# Side-chain replacements in a nanobody against a helix-turn-helix protein

The target was a helix-turn-helix domain-containing protein from Thomasclavelia, possibly a single domain of it.

Target sequence: MTINDRFKLIRKELGLSQETFGSRIGITNSAVSKIEKGENKVTESLIKLLRSEYKVDPFWLETGIGDDKFTAIPETIIDSLVDEYKLDDYDRFIIEAYVEAPPEQQKAIKDFLLTLAEKAKKKSGG

Starting nanobody (VHH): QVQLQESGGGLVQAGGSLRLSCAASGSDISTAPAGWYRQAPGKQREFVAISSGGETDYAGSVKGRFTISRDNAKNTVYLQMNSLEPEDTAVYYCNVRIDRRQYWGQGTQVTVSA

Folding the sequences together gives this model.
Amino acid sequence: MTINDRFKLIRKELGLSQETFGSRIGITNSAVSKIEKGENKVTESLIKLLRSEYKVDPFWLETGIGDDKFTAIPETIIDSLVDEYKLDDYDRFIIEAYVEAPPEQQKAIKDFLLTLAEKAKKKSGG
Amino acid sequence: QVQLQESGGGLVQAGGSLRLSCAASGSDISTAPAGWYRQAPGKQREFVAISSGGETDYAGSVKGRFTISRDNAKNTVYLQMNSLEPEDTAVYYCNVRIDRRQYWGQGTQVTVSA
Repeated sequence: MTINDRFKLIRKELGLSQETFGSRIGITNSAVSKIEKGENKVTESLIKLLRSEYKVDPFWLETGIGDDKFTAIPETIIDSLVDEYKLDDYDRFIIEAYVEAPPEQQKAIKDFLLTLAEKAKKKSGG
Repeated sequence: QVQLQESGGGLVQAGGSLRLSCAASGSDISTAPAGWYRQAPGKQREFVAISSGGETDYAGSVKGRFTISRDNAKNTVYLQMNSLEPEDTAVYYCNVRIDRRQYWGQGTQVTVSA
């Protein structure tokens, strides 16, 4: 497989259209299509965006070596948190889901929590 | 919890056909990216086929010979393998991505004799 083939596999593994996939890394669906066809290169700038926006492991993307296409929270870190603070499975799931979520989903969660806090403030203030 | 169960592997002569099944339980996989990988002894696991968002894609070595499909009513993904070669001998693994997590089956052995 080439780096362009792995680029395409990432999009399919994420379950995204070319338009949606491209929008988060700042390129058009036409640009995604050209990369997937091997007509354009996967640039270093794109590799950095794939890492930050989709958590793509740049070593796997560039080489094809290994089984892990996406970086997740390291198991040693989450295991340490769970053990030290005696978290349950639900706590672990919440932490993993939040950390692994795209920045837009993280922002949506933060915005919702801020909205709840503002409503609680108004009730106690009133 | 999501569980994947592969079946349909076995011993077949070169030129033969097999159909692998991956039945999922614990979650509906009808809209999830689902695929097949294989691992021969002493080699790393390699991509075979994926079904995602109404699209399919295949490794070059199997294109035209293998077909991935789904039966959403049975929550099952299939791999139809035709024109099998000894080089296709491997343990075949089903993979599904749900909520950013990868789930794997235990694998099913396919052995293609000359």

Residues are numbered sequentially along each chain, without an antibody numbering scheme. Nothing was tested at the bench: all structures and effects on binding came from a model.

The site included a helix near the target's N terminus and loop residues around G64 to F70. On the binder, P33 in CDR1 and I50, S52, E55 and D57 in CDR2 gathered around target K12 and E13. Framework residues Y37, Q44 and F47 also made contact, as did R97, R100, R101 and Q102 in CDR3. Each trial modified the best design so far, called the reference, and was compared with it.

## Trial 1: R100E + R101I

R100E + R101I left predicted binding about the same. Binder R100 had hydrogen-bonded to the backbone of target E100, whereas the new glutamate only grazed target K55. Binder R101 gave up a salt bridge with target E96, and isoleucine packed against target P103 instead. Either the old and new contacts balanced or neither mattered much. The starting design remained the reference.

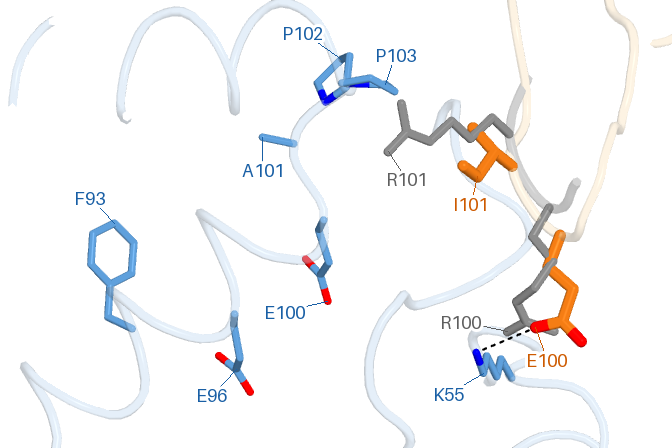
R100E + R101I near target K55, E96, E100 and P103, with old side chains gray, new ones orange and target residues blue. Throughout, dashed lines are the polar contacts of just the one model drawn; a bond that most other predictions lack is treated as absent in the text.

## Trial 2: D57W

With D57W, the modelled interaction got stronger. The CDR2 aspartate had rested against target K12, while tryptophan spread across target M1, D5, K8 and L9. Its broad ring probably suited the nonpolar surface offered by methionine, leucine and the hydrocarbon stem of lysine. The gain came although binder E55 lost its salt bridge to target R11 and binder Q44 its hydrogen bond to the target G64 backbone. This variant became the reference.

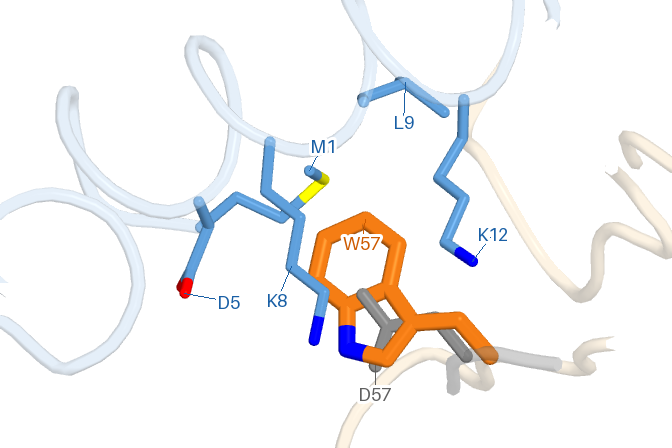
D57W with target M1, D5, K8, L9 and K12.

## Trial 3: N95G + R97K

N95G + R97K was predicted to weaken binding greatly. In CDR3, N95 had only brushed target E13, while R97 lay against target L14 and F70. The variant could not be placed reliably, so its contacts were unknown. Lysine kept the charge but lacked arginine's flat tip, and glycine may have loosened the loop; either could have been responsible.

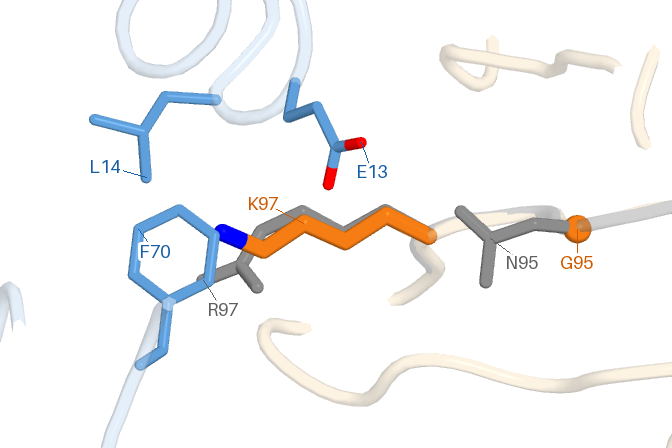
N95G + R97K on the reference pose, beside target E13, L14 and F70.

## Trial 4: R97W

R97W made the modelled interaction much weaker. A large ring might seem suited to target L14 and F70, yet no dependable binding arrangement emerged. This single replacement suggested that the position needed something arginine supplied, perhaps flexible reach with a polar end.

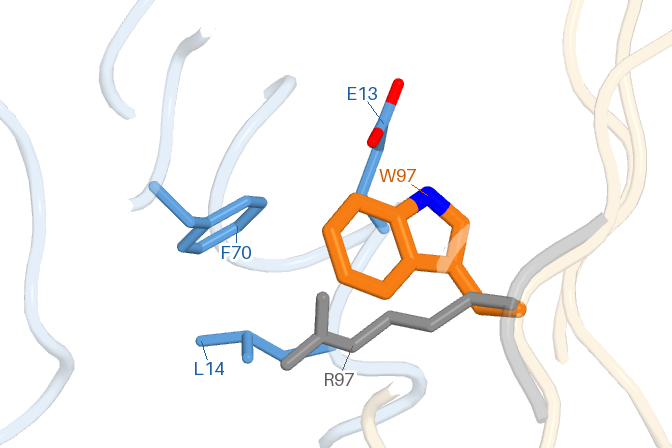
R97W on the reference pose, beside target E13, L14 and F70.

## Trial 5: W57M + R97D

Predicted binding fell sharply with W57M + R97D, and the binder's placement became uncertain. Methionine offered less surface than tryptophan for covering target M1, D5, K8 and L9. Aspartate shortened the side chain facing target L14 and F70 and reversed its charge. The two effects could not be separated.

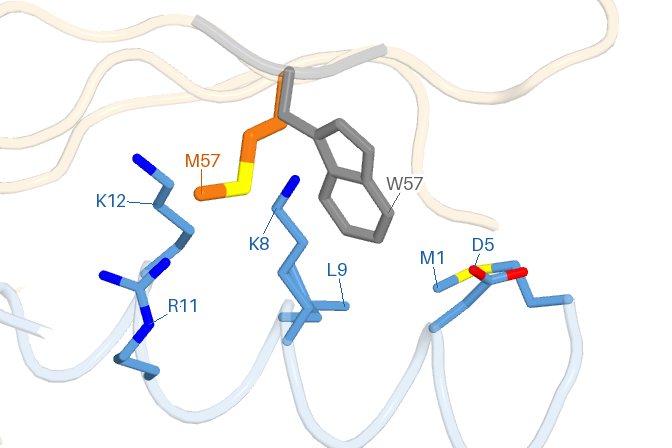
W57M on the reference pose, with target M1, D5, K8, L9 and K12.

## Trial 6: I50L

I50L was predicted to weaken binding severely. Binder I50 had packed against target K12 and E13, and with leucine the model settled on no clear complex. The two side chains share size and hydrophobicity but branch at different carbons, which pointed to a requirement for shape.

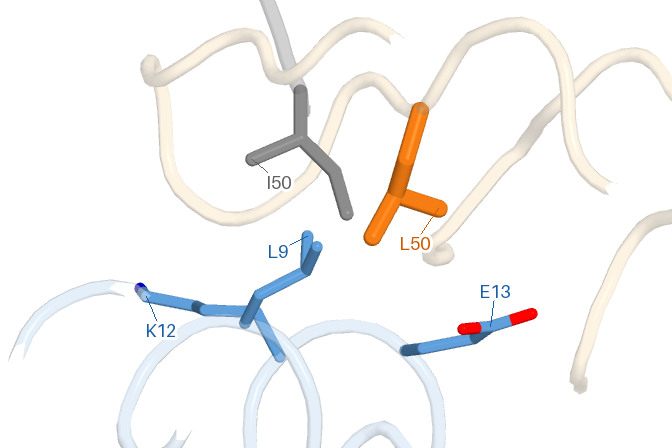
I50L beside target L9, K12 and E13.

## Trial 7: Y103W

Y103W made little difference to the modelled interaction. Neither aromatic side chain at this CDR3 position touched the target consistently, so the larger ring had nothing evident to cover. A new hydrogen bond between binder R100 and target Q105 brought no clear benefit, and the replacement was not kept.

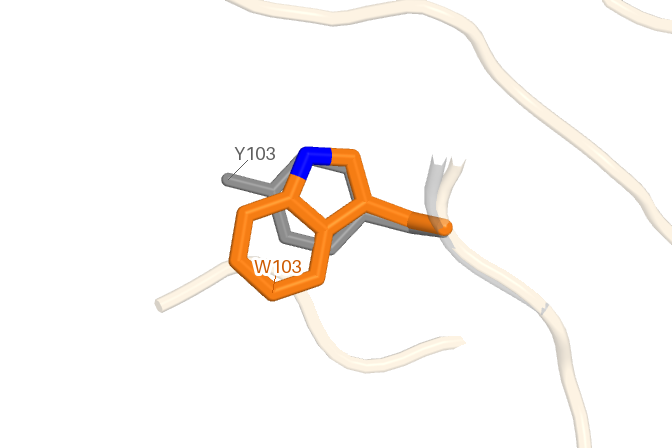
Y103W with the old binder laid onto the new pose and no target residue near enough to draw.

## Trial 8: E55L

The modelled interaction became far weaker with E55L. The CDR2 glutamate had formed a salt bridge with target K12, which leucine could not supply. No trustworthy pose remained, suggesting that this charge pair helped locate the binder on the helix.

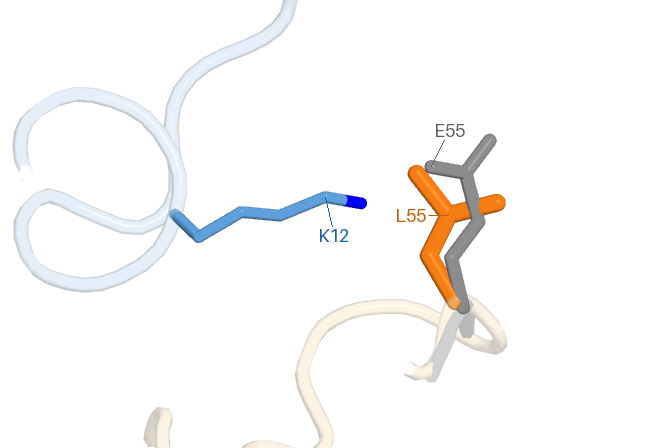
E55L on the reference pose, next to target K12.

## Trial 9: I50T + R97P

I50T + R97P caused a large drop in predicted binding and left the complex poorly defined. Threonine kept isoleucine's early branch but offered less nonpolar surface to target K12 and E13. Proline removed the long side chain lying on target L14 and F70 and constrained the CDR3 backbone. Either change might have sufficed.

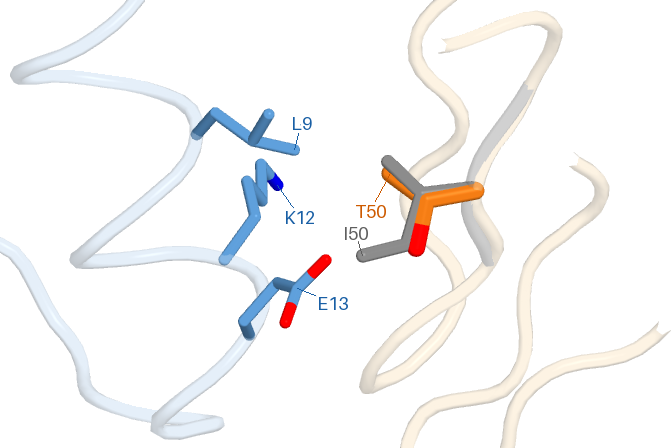
I50T on the reference pose, facing target L9, K12 and E13.

## Trial 10: I50Y

I50Y also weakened the modelled interaction greatly. Where isoleucine had fitted against target K12 and E13, tyrosine gave no credible arrangement. Its long, flat ring was probably a poor match for a space suited to a compact, branched group.

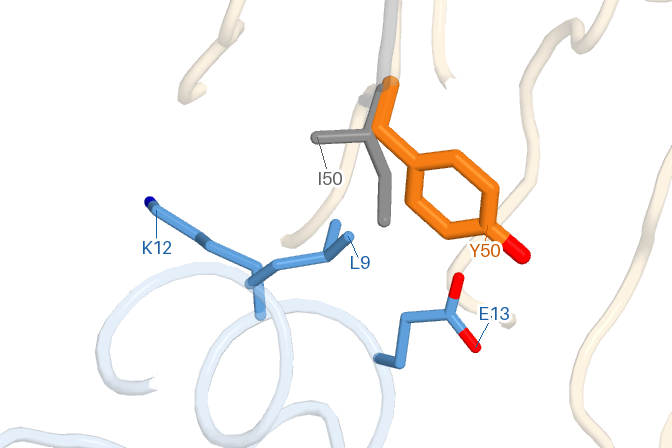
I50Y on the reference pose, facing target L9, K12 and E13.

## Trial 11: S52P

For S52P, the prediction was much weaker binding, with no reliable placement. Binder S52 had packed on target K12 and hydrogen-bonded to its backbone. Proline has neither a hydroxyl nor a backbone NH to donate such a bond, and it may also have distorted CDR2.

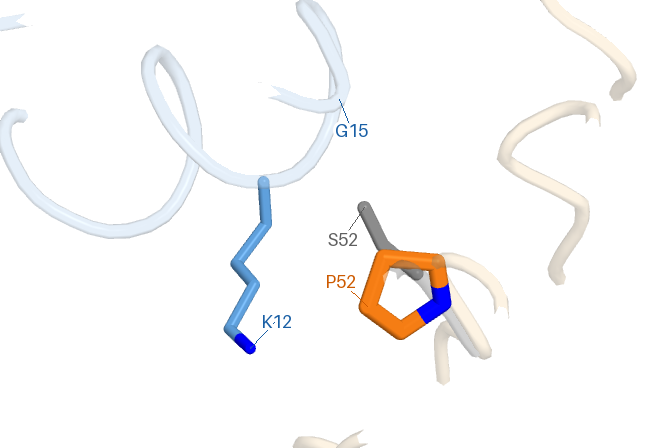
S52P on the reference pose, near target K12 and G15.

## Trial 12: I50V

I50V was predicted to weaken binding substantially, and the pose again became uncertain. Valine preserved the branching of isoleucine and was only one carbon smaller. Taken with leucine and tyrosine, it suggested that packing against target K12 and E13 depended on both volume and shape.

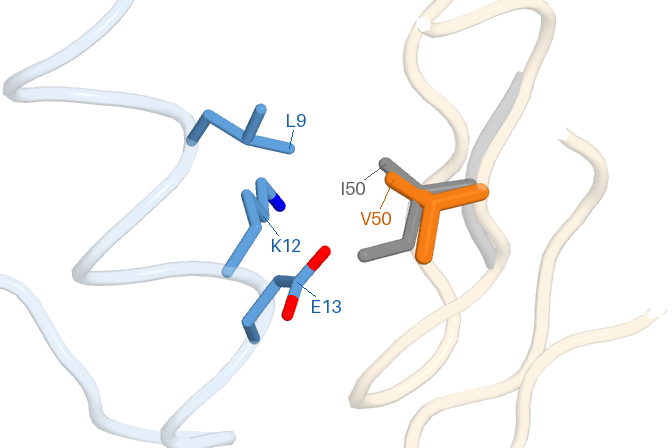
I50V on the reference pose, facing target L9, K12 and E13.

## Trial 13: R97Y + R101Q

With R97Y + R101Q, the modelled interaction got weaker. Tyrosine maintained the packing on target L14 and F70 and also touched E13, while binder position 101 had no persistent contact before or after. The contacts did not explain the decline, although both replacements removed positive charge near an acidic surface. The D57W variant remained the reference.

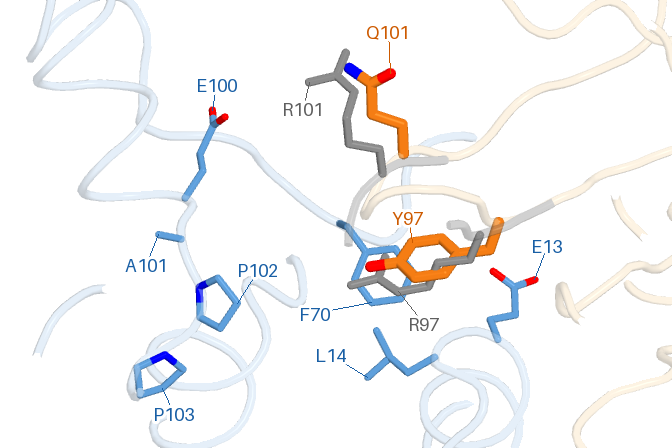
R97Y + R101Q with target E13, L14, F70 and E100 to P103.

## Trial 14: I50N + R97N

I50N + R97N led to far weaker predicted binding and an unresolved placement. Short polar amides replaced the side chains that had packed on target K12 and E13 and on L14 and F70, respectively. Lost packing was a plausible cause at either position.

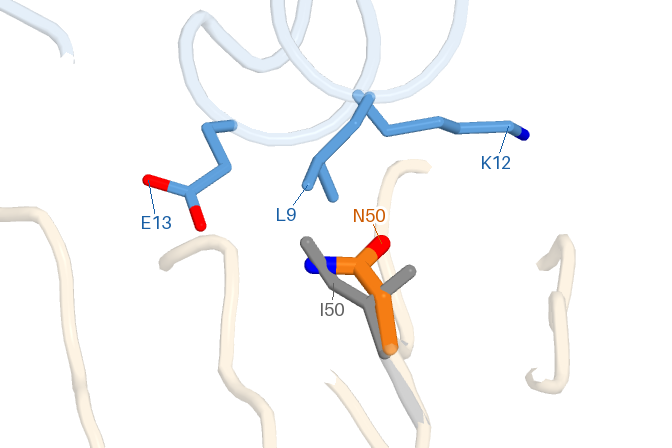
I50N on the reference pose, facing target L9, K12 and E13.

## Trial 15: P33L

P33L weakened the modelled interaction sharply. The CDR1 proline had sat against target E13, and the leucine variant could not be docked with confidence. Proline's compact ring may have fitted the available space, held the loop in shape, or both.

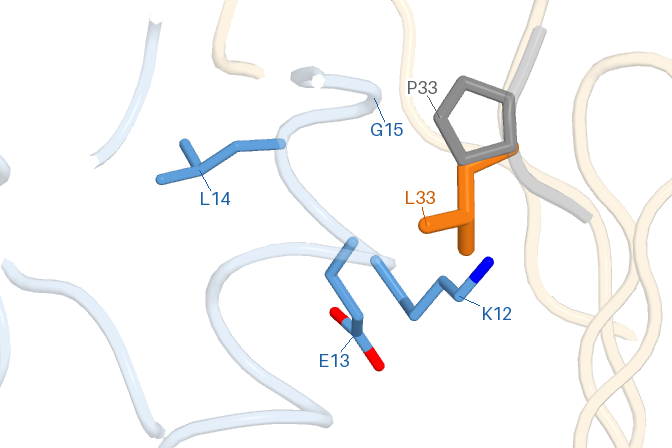
P33L on the reference pose, beside target K12 to G15.

## Trial 16: P33E + S52R

A large loss of predicted binding followed P33E + S52R, with no convincing complex. Glutamate would have brought negative charge beside target E13, and arginine would have put a bulky positive group where serine had bonded to the target K12 backbone. Repulsion or crowding could have arisen at either place.

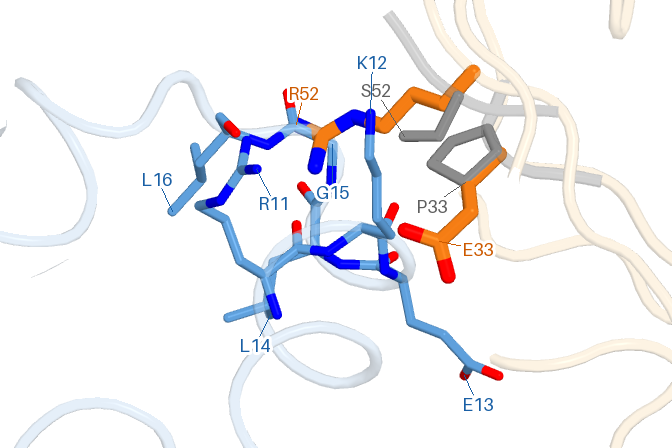
P33E + S52R on the reference pose, along target R11 to L16.

## Trial 17: N95S + Y103R

N95S + Y103R was predicted to strengthen binding. Serine gave up the marginal contact of binder N95 with target E13. Arginine at position 103, where tyrosine had made no lasting contact, formed a salt bridge with target E75, and binder R101 gained one with target E100. Better charge matching was a likely explanation, though an indirect contribution from serine could not be excluded. Both replacements entered the reference.

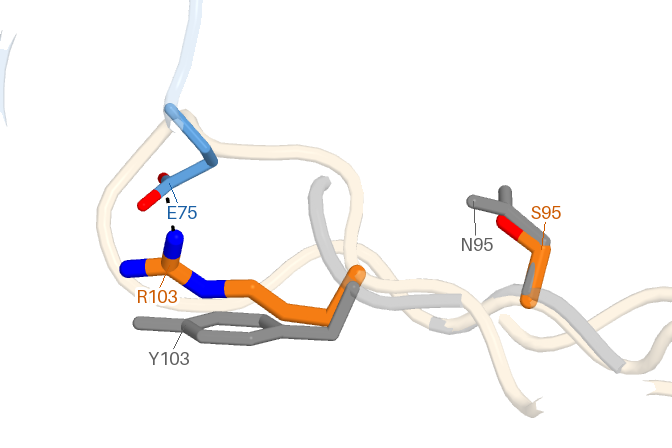
N95S + Y103R with target E75, the old binder laid onto the new pose.

## Trial 18: I50R + S52D

I50R + S52D made the modelled interaction far weaker, and no pose was well supported. Arginine introduced length and charge where isoleucine had packed on target K12 and E13. Aspartate might have paired with that lysine, but it could not donate a hydrogen bond as serine's hydroxyl could. Neither effect was isolated, and the pair was discarded.

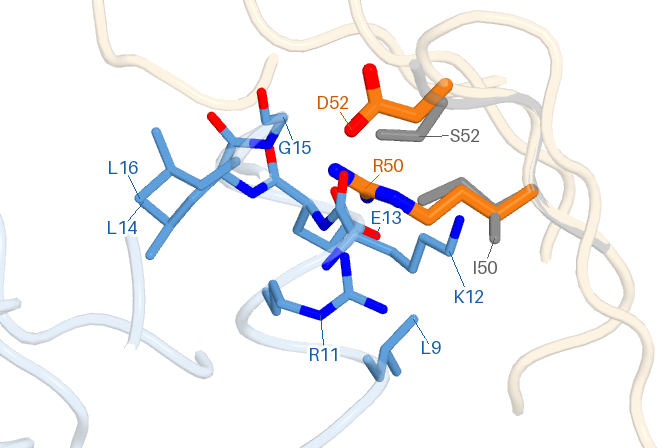
I50R + S52D on the reference pose, with target L9 and R11 to L16.

## Trial 19: R101N + Q102R

The modelled interaction got stronger with R101N + Q102R. Binder R101 had formed salt bridges with target E75, E96 and E100, whereas asparagine made no stable contact. Binder Q102 had hydrogen-bonded to target E13. Arginine there packed on E13, formed salt bridges with E13 and target D68, and hydrogen-bonded to the D68 backbone.

The binder also shifted. Its R97 stopped packing on target F70 but gained hydrogen bonds to the backbones of E13 and F70. Binder R100 came to rest on target E75, and binder Y37 lost its hydrogen bond to target K69. A positive charge linking the target's helix and loop was probably more useful than the one removed, although neither replacement was tried alone. Both were kept.

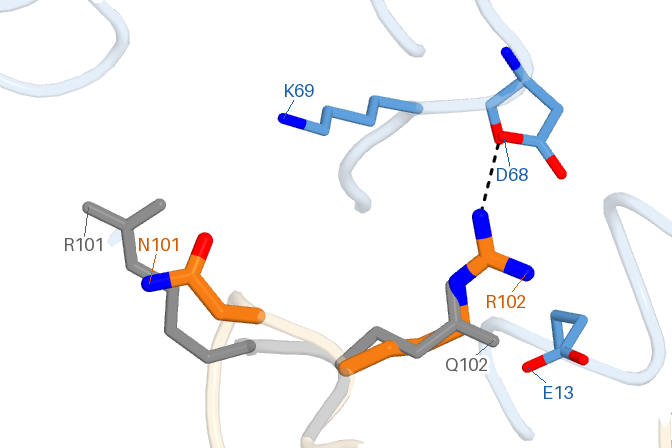
R101N + Q102R with target E13, D68 and K69, the old binder laid onto the new pose.

## The resulting design

The best design carried D57W, N95S, R101N, Q102R and Y103R.

Final sequence: QVQLQESGGGLVQAGGSLRLSCAASGSDISTAPAGWYRQAPGKQREFVAISSGGETWYAGSVKGRFTISRDNAKNTVYLQMNSLEPEDTAVYYCSVRIDRNRRWGQGTQVTVSA

Its predicted binding was far stronger than that of the start, although confidence in the interface was only moderate. In this complex, binder R100 formed a salt bridge with target E75, and R103 was no longer among the contacting residues.

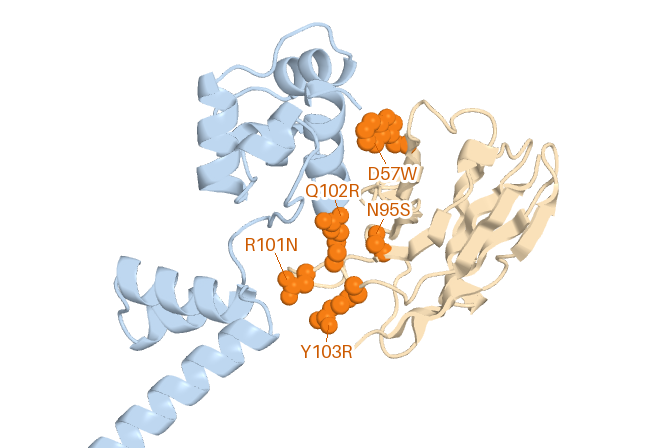
The whole final complex, with the target pale blue, the binder pale orange and side chains differing from the start as orange spheres.

## What the predictions favored

The interface centered on target K12 and E13. Around them, the predictions favored compact proline at binder position 33, isoleucine at 50, a small hydrogen-bonding serine at 52 and an acidic partner for K12 at 55. A broad tryptophan at 57 suited the adjoining surface of target D5, K8 and L9. The binder's framework completed the site, with Y37 bonding to target E13, F47 covering M1 and L9, Q44 bonding to the G64 and G66 backbones, and R45 pairing with D68; none of these was varied.

In CDR3, the predictions favored arginine at 97, where it packed on target L14 and reached backbone groups, and at 102, where it bridged target E13 and D68. The evidence for 102 came from a paired replacement. Binder positions 95, 100, 101 and 103 appeared more tolerant, with positive charge near target E75 a plausible asset.

The changes to avoid were loss of the charge at binder position 55 and disturbance of the fit at 33, 50, 52 or 97. At position 50, even leucine and valine were predicted to weaken binding greatly.